# A 65-residue minibinder against a YlbF family regulator from Halobacteria

## Target and site

The target is a YlbF family regulator from Halobacteria; the sequence shown may be one domain of it.

Target sequence: MSESVSEAPAVEASLQAFIETLRDSETYQQFVDASEQLEADEEAQSLLETYQEKQQELQRDEFDSSVMSELQELQTELSNNETIQQHRAAQEELVALLEQTNDVISEQIRREFAQSSGGGCC

The site is a helical surface. Target V11, L15, F18, I19, L22, F31, L94, V95 and L98 supply much of its greasy area, while E12, S14, R23, Q91 and N102 offer charge and polarity around it.

The binder is a minibinder that meets this surface with two helices. Helix 1 does most of the work: I14, I17, L18 and I21 lie against the greasy residues, and Y25 reaches S14. Helix 3 adds E52 and E53 beside R23, K56 beside E12, and L59 against L15.

Starting design: SFFPIFYEEVMLLILNILIKIFEAYTGKPVDREKALKIFEKYVDKPDGKSPEEIAKEILKEVLEN

Folding the sequences together gives this model.
């Protein structure tokens, strides 16, 4: 099929434009930076691993009061670790941006289809 | 949990946006259930690639059948 592929370059250009815009955004760069700092922070990584292990222990051992007490102490330590909190905050901002982007695109598509169909309500 | 340290939520959101852009330009629907199955393959092995690189690869794989 030699379909001249005139739409393939336009689709690729649009996909690439989104990816580059995302990469250039301050929100995405802050997420990448926070992720790199978290990966390089041995104390934060150890704390997260210990927390995950204790959560798994609680699931296997229905209600162990000593495991629950350790989880509460670990949760306090997680809340006080700046590297972990910076990553959480950066991820939350990026998720919000992506959800807003997704909603905006969906609304534009709906408006264009409603416009083409004769302007009914939707 | 409140402290996920992974790219999977970010990758899924980026993938959804890429799918919408593709559908808007081509008028052809993307099989989202197939995209989610392929996404699950990448969640276990993020391998240092950035979330947007992985999302673009997933879209390409979905389109290949």

Structures and binding outcomes alike are computed here, not measured. Each round applies its edits to the running best, which changes only when a round improves on it.

## 1. Round 1: P4V, F6Y, E9N

All three edits fall near the start of helix 1. P4 has no steady contact with the target, F6 only grazes Q91, and E9 rests on V95. The verdict on the set is predicted neutral for binding, so the running best stays as it is. Y6 now lies against target H87, while N9 gives up V95 for a slight touch on Q91. The gain at one position may offset the loss at the other.

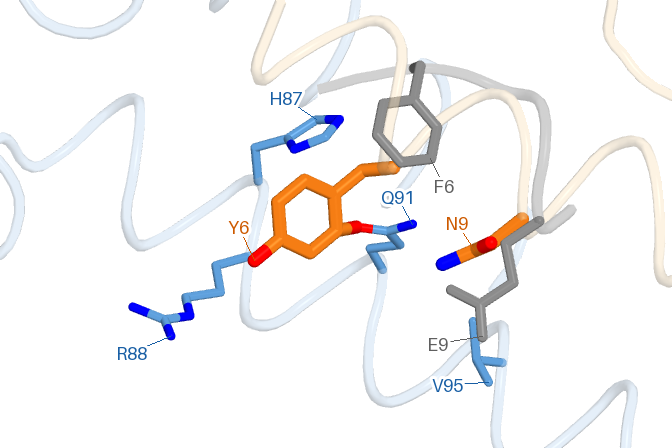
Close-up of F6Y and E9N near target H87, Q91 and V95, with the old side chains gray, the new ones orange and the target's residues blue. Each close-up shows one of several predicted models, with close polar atoms joined by dashes; the text goes by what most predictions agree on, which may be fewer bonds.

## 2. Round 2: V10A, I21L, E52N

V10 sits on target F31 and L94, and I21 on S14, L15 and F18. On helix 3, E52 forms a salt bridge with R23 and a hydrogen bond to Y28. If these edits were made together, binding would probably be badly compromised, and none is kept. The model finds no reliable placement for this variant, so there are no new contacts to compare. The set trims a greasy side chain and removes a charge, either of which could plausibly hurt; the round cannot separate them.

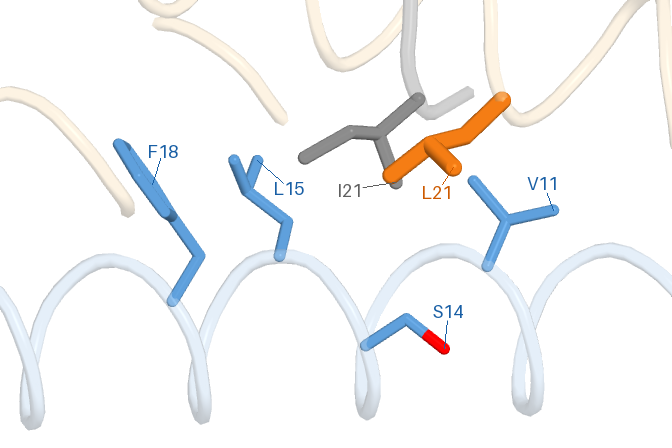
Close-up of I21L with target V11, S14, L15 and F18.

## 3. Round 3: F2N, F22W

F2, in the loop before helix 1, has no steady target contact. F22, on helix 1, lies against V11. Here is the call for the pair: predicted binding is up, and N2 and W22 both enter the running best. N2 still finds no steady partner, and W22 still lies against V11. The contacts therefore don't explain the gain, and neither edit can claim it.

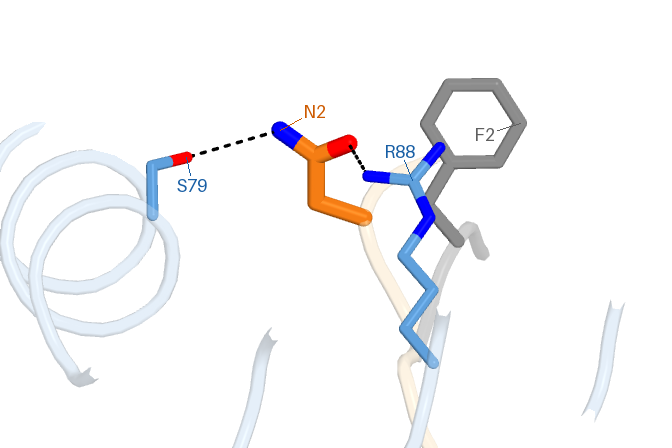
Close-up of F2N with target S79 and R88.

## 4. Round 4: F3L, I21N, Y25F

F3 touches target Q52. I21 fills the patch formed by S14, L15 and F18, and Y25 touches A10, V11 and S14, with a hydrogen bond to S14. Together the edits may render the binder far less potent than the running best, by prediction, and they are dropped. The binder shifts on the target: N21 ends up against I109, F25 against V11 and I109, and L3 against nothing steady. K20 also loses its hydrogen bond to N102. A likely contributor is the polar N21, poorly suited to a greasy patch.

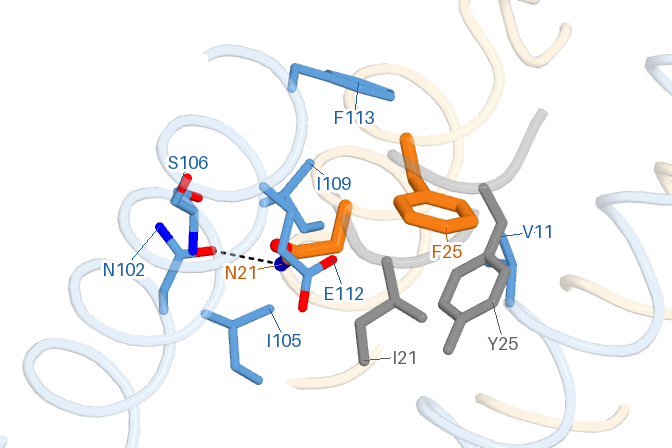
Close-up of Y25F and I21N with target V11, N102, I105 and I109.

## 5. Round 5: Y25F, G27R, L59Y

Y25 again starts with its contacts to A10, V11 and S14. G27, in the loop after helix 1, has no steady contact, and L59 on helix 3 lies against L15. Introduced into this binder, the set is predicted to be a large setback, so the running best is unchanged. F25 keeps its three neighbors but loses the hydrogen bond to S14, as expected without the hydroxyl. R27 now meets F113, Y59 still meets L15, and E52 loses its bond to Y28. These modest changes don't fully account for so large a drop.

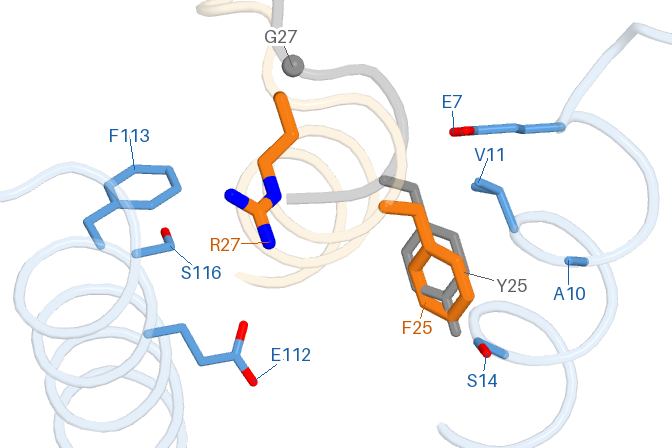
Close-up of Y25F and G27R with target A10, V11, S14 and F113.

## 6. Round 6: Y25E, T26S, S50G

Y25 has the contacts already described, T26 has none that are steady, and S50, in the loop before helix 3, only brushes Y28. The verdict on this set is predicted neutral for binding, and the running best stands. E25 keeps V11 and S14 but loses A10 and the hydrogen bond. S26 brushes V11, and G50 behaves as S50 did. A charged side chain seems tolerable at position 25, perhaps because polar S14 is next to it.

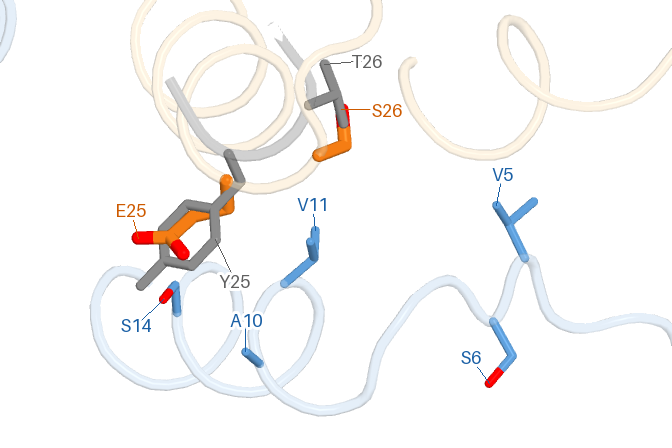
Close-up of Y25E and T26S with target A10, V11 and S14.

## 7. Round 7: N2Q, E9R, E52D

N2 has no steady contact. E9 lies on V95 with its negative charge close to that of target E99, and E52 holds R23 and Y28. If these edits were made, binding would probably be about the same, so none is adopted. Q2 lightly touches Q52, and R9 stays on V95 without the like-charge clash. D52 keeps the salt bridge with R23 and the bond to Y28, adding one from its own backbone. Aspartate carries the same charge as glutamate, which fits the flat result.

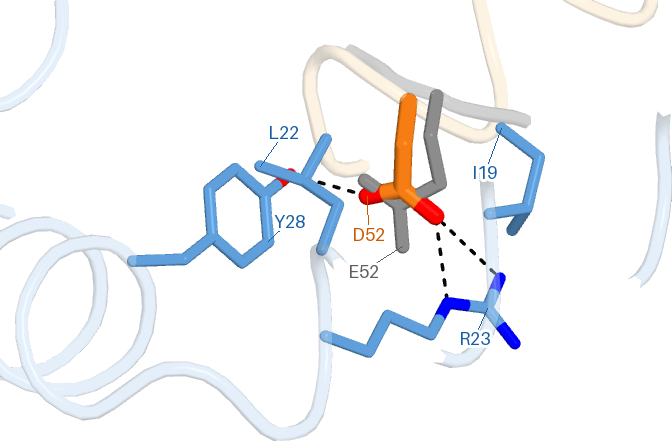
Close-up of E52D with target I19, L22, R23 and Y28.

## 8. Round 8: Y7N, E9R, W22Y

Y7 lies against target F31, E9 against V95 and near E99, and W22 against V11. Here is the call for the three: predicted binding is roughly flat, and the running best remains. N7 still touches F31 and Y22 still touches V11. R9 keeps V95 and forms a salt bridge with E99, as opposite charges allow. That new bridge brings no visible overall benefit in this company.

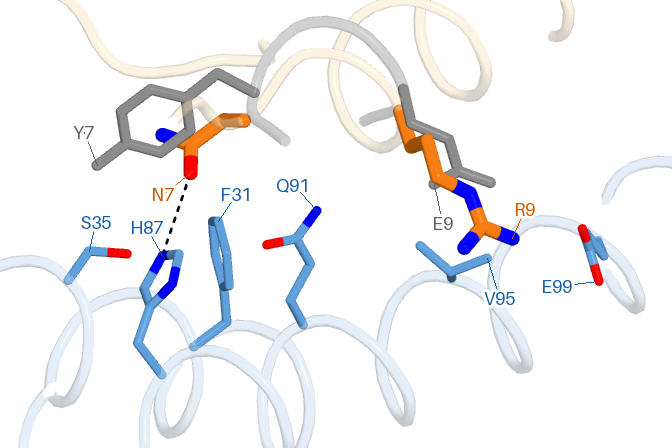
Close-up of Y7N and E9R with target F31, H87, V95 and E99.

## 9. Round 9: W22Y, L63I

W22 lies against V11, while L63, late in helix 3, has no steady target contact. The pair may leave the binder about as potent as the running best, by prediction, and is not carried forward. Y22 keeps V11, I63 stays without a partner, and T26 now reaches V11 as well. One aromatic ring replacing another on the same valine probably explains why little changes.

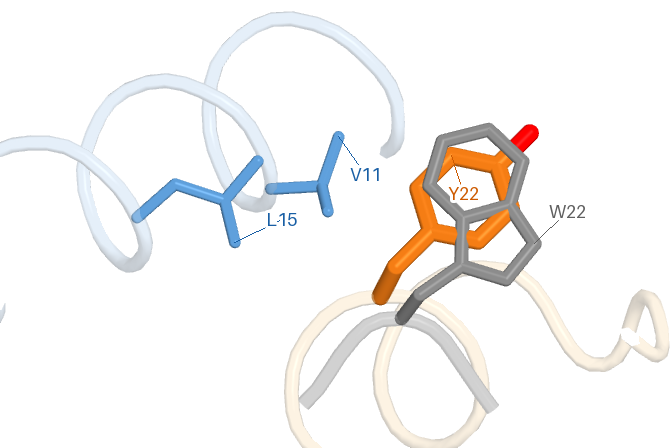
Close-up of W22Y with target V11 and L15.

## 10. Round 10: L13A, W22Y, Y25E

L13 lies against V95, L98 and E99, W22 against V11, and Y25 against A10, V11 and S14 with its bond to S14. Introduced together, these edits are a predicted improvement, so A13, Y22 and E25 join the running best. A13 keeps only L98. Y22 stays on V11, and E25 keeps V11, S14 and the hydrogen bond. Nearby, E9 leaves V95 and the like charge of E99 to bond with Q91, a relief that may contribute. W22Y and Y25E were each flat in other company, so the credit stays shared.

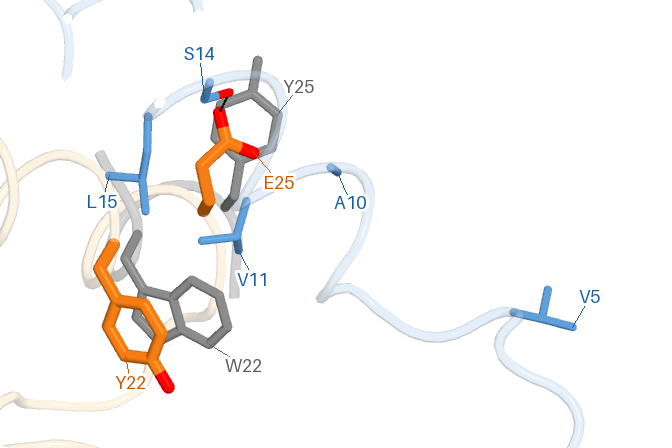
Close-up of Y25E and W22Y with target A10, V11, S14 and L15.

## 11. Round 11: N2F, A13L, T26S

N2 has no steady contact, A13 touches L98, and T26 touches V11. The verdict on this set is predicted neutral for binding, leaving the running best in place. L13 recovers V95 and E99, but E9 returns to V95 and to the like charge of E99. F2 finds no steady partner, and S26 only grazes V11. The regained greasy contact may be balanced by the returning charge clash.

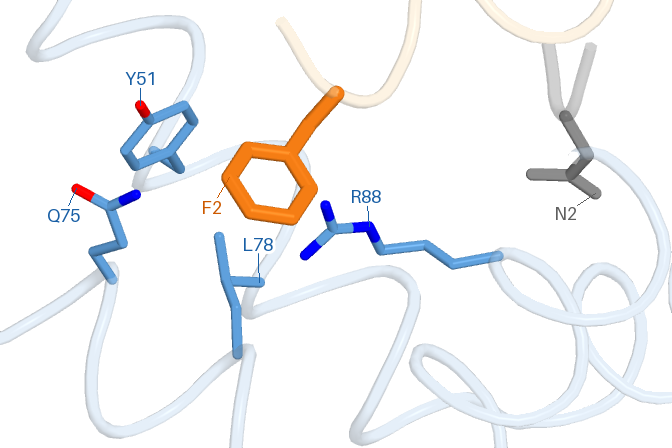
Close-up of N2F with target Y51, Q75, L78 and R88, the old binder laid onto the new pose.

## 12. Round 12: Y7T, T26N, E52Y

Y7 touches target F31 and H87 and bonds to S35. T26 touches V11, and E52 holds R23 and Y28. If this set were made, binding would probably be severely compromised, and the running best is kept. No dependable placement emerges, so the new contacts are unknown. Loss of the Y7 ring and of the E52 charge are both possible causes, and the round does not tell them apart.

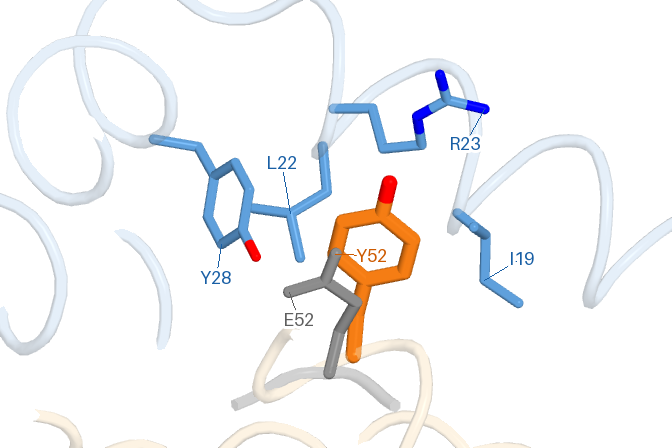
Close-up of E52Y with target I19, L22, R23 and Y28.

## 13. Round 13: N2K, I17L, L59N

N2 is without a steady contact. I17 lies among F18, L98, T101 and N102, and L59 lies against L15. Here is the call for the set: predicted binding is sharply down, and nothing is adopted. Again the model gives no trustworthy placement. L59N puts a polar side chain where a greasy one met L15, a plausible part of the loss, though the other edits remain possible causes.

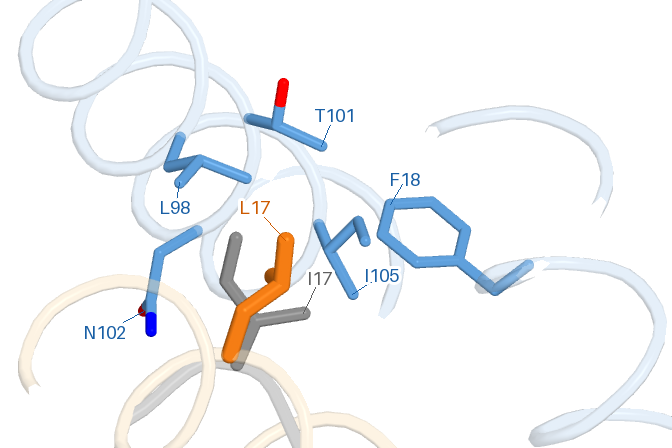
Close-up of I17L with target F18, L98, T101 and N102.

## 14. Round 14: N2Y, E9K, K56F

N2 has no steady contact, and E9 bonds to Q91. K56, on helix 3, forms a salt bridge with E12, bonds to Q16 and lies on I19. The set may render the binder about equal in potency to the running best, by prediction, so it is not kept. Y2 bonds to Q52, K9 only skims Q91 and V95, and F6 moves from Q91 to L38 and L48. F56 loses both polar links but covers L15 and I19, and that greasy contact may make up for them.

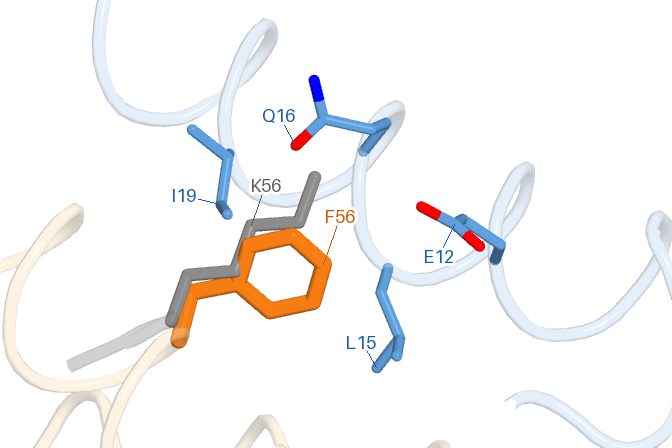
Close-up of K56F with target E12, L15, Q16 and I19.

## 15. Round 15: N2F, E9R

N2 starts without a steady partner, and E9 with its bond to Q91. Introduced into this binder, the pair is predicted to be a roughly neutral change, and the running best stays. F2 now lies on L48, joined there by F6, which leaves Q91. R9 swaps its bond to Q91 for contact with V95. New greasy contact at L48 may be offset by what is lost at Q91.

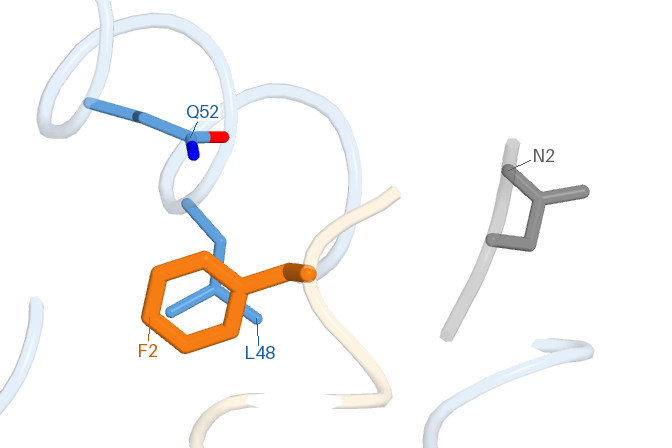
Close-up of N2F with target L48 and Q52, the old binder laid onto the new pose.

## 16. Round 16: F6I, E9R, E52Y

F6 touches H87 and Q91, with a backbone hydrogen bond to Q91. E9 bonds to Q91, and E52 holds R23 and Y28. The verdict on the three is predicted stabilizing for binding, and I6, R9 and Y52 enter the running best. I6 settles among S35, L38 and H87, its backbone now bonding to H87. R9 keeps the bond to Q91 and lies against it. Y52 still covers I19, R23 and Y28 but loses the salt bridge, and E53 loses its own to R23. The unedited N2 gains hydrogen bonds to Q45 and contact with L48. These gains near the start of the binder may outweigh the charge lost on helix 3.

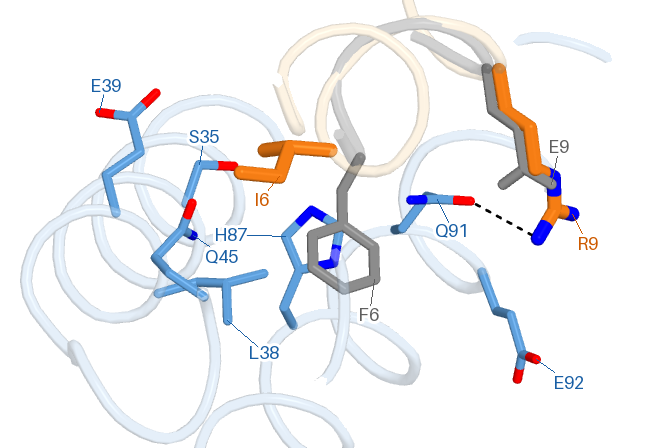
Close-up of F6I and E9R with target S35, L38, H87 and Q91, the old binder laid onto the new pose.

## 17. Round 17: I21H, A24I, S50F

I21 lies on S14, L15 and F18, A24 on I109, and S50 barely reaches Y28. If these edits were made, binding would probably be heavily compromised, and the running best stands. The model offers no reliable placement. Histidine is more polar than isoleucine and suits L15 and F18 less well, while A24I adds bulk beside I109; either could contribute.

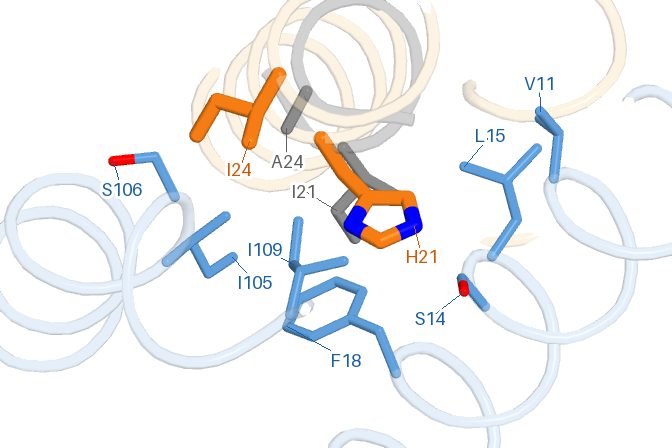
Close-up of I21H and A24I with target S14, L15, F18 and I109, the variant laid onto the earlier design's pose.

## Final design

The overall best is the design from round 16, predicted to bind far better than the start. It carries F2N, F6I, E9R, L13A, F22Y, Y25E and E52Y.

Final design: SNFPIIYERVMLAILNILIKIYEAETGKPVDREKALKIFEKYVDKPDGKSPYEIAKEILKEVLEN

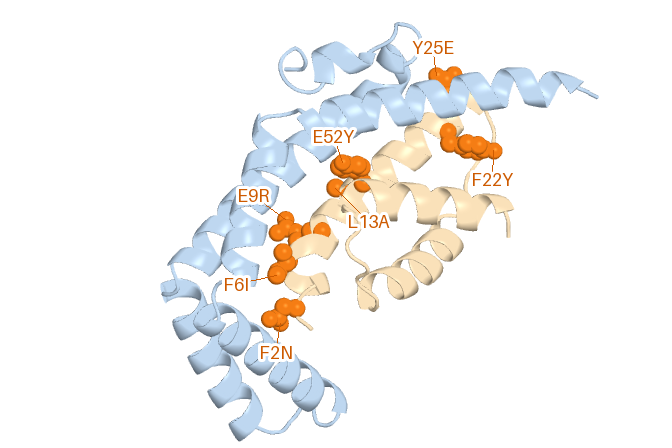
The whole final complex, with the target pale blue, the binder pale orange and the side chains that differ from the start shown as orange spheres.

## What this target wants from a binder

The predictions favor a greasy helix 1. I14, I17, L18 and I21 cover target L15, F18, L22 and L98 in the final model. Position 21 gives the most consistent warning: leucine, asparagine and histidine each appear in a large predicted loss, though always with other edits. Keeping isoleucine there is the safer choice. V10, I17 and A24 were each changed only once, also within losing sets, so leaving them alone is cautious rather than proven.

Position 22 suits an aromatic side chain against V11, with tryptophan and tyrosine performing alike. At position 25, a partner for S14 looks useful: glutamate is tolerated and belongs to a winning set, while phenylalanine appears in two large losses. Position 13 accepts either leucine or alanine.

Near the start of the binder, asparagine at 2, isoleucine at 6 and arginine at 9 work together in the final model, reaching Q45, L48, L38, H87 and Q91. Position 9 is forgiving, but a negative charge there can sit uncomfortably close to E99.

On helix 3, position 52 should cover I19, R23 and Y28. Aspartate holds the charge of glutamate, and tyrosine succeeds in one set but appears in a failed one, so its value depends on context. K56 can pair with E12, although phenylalanine is tolerated. L59 is best kept greasy against L15: asparagine and tyrosine there both came with large losses, neither tested alone.

Above all, avoid polar side chains facing L15 and F18, and avoid judging an edit by its contacts alone, since several predicted changes here are not explained by them.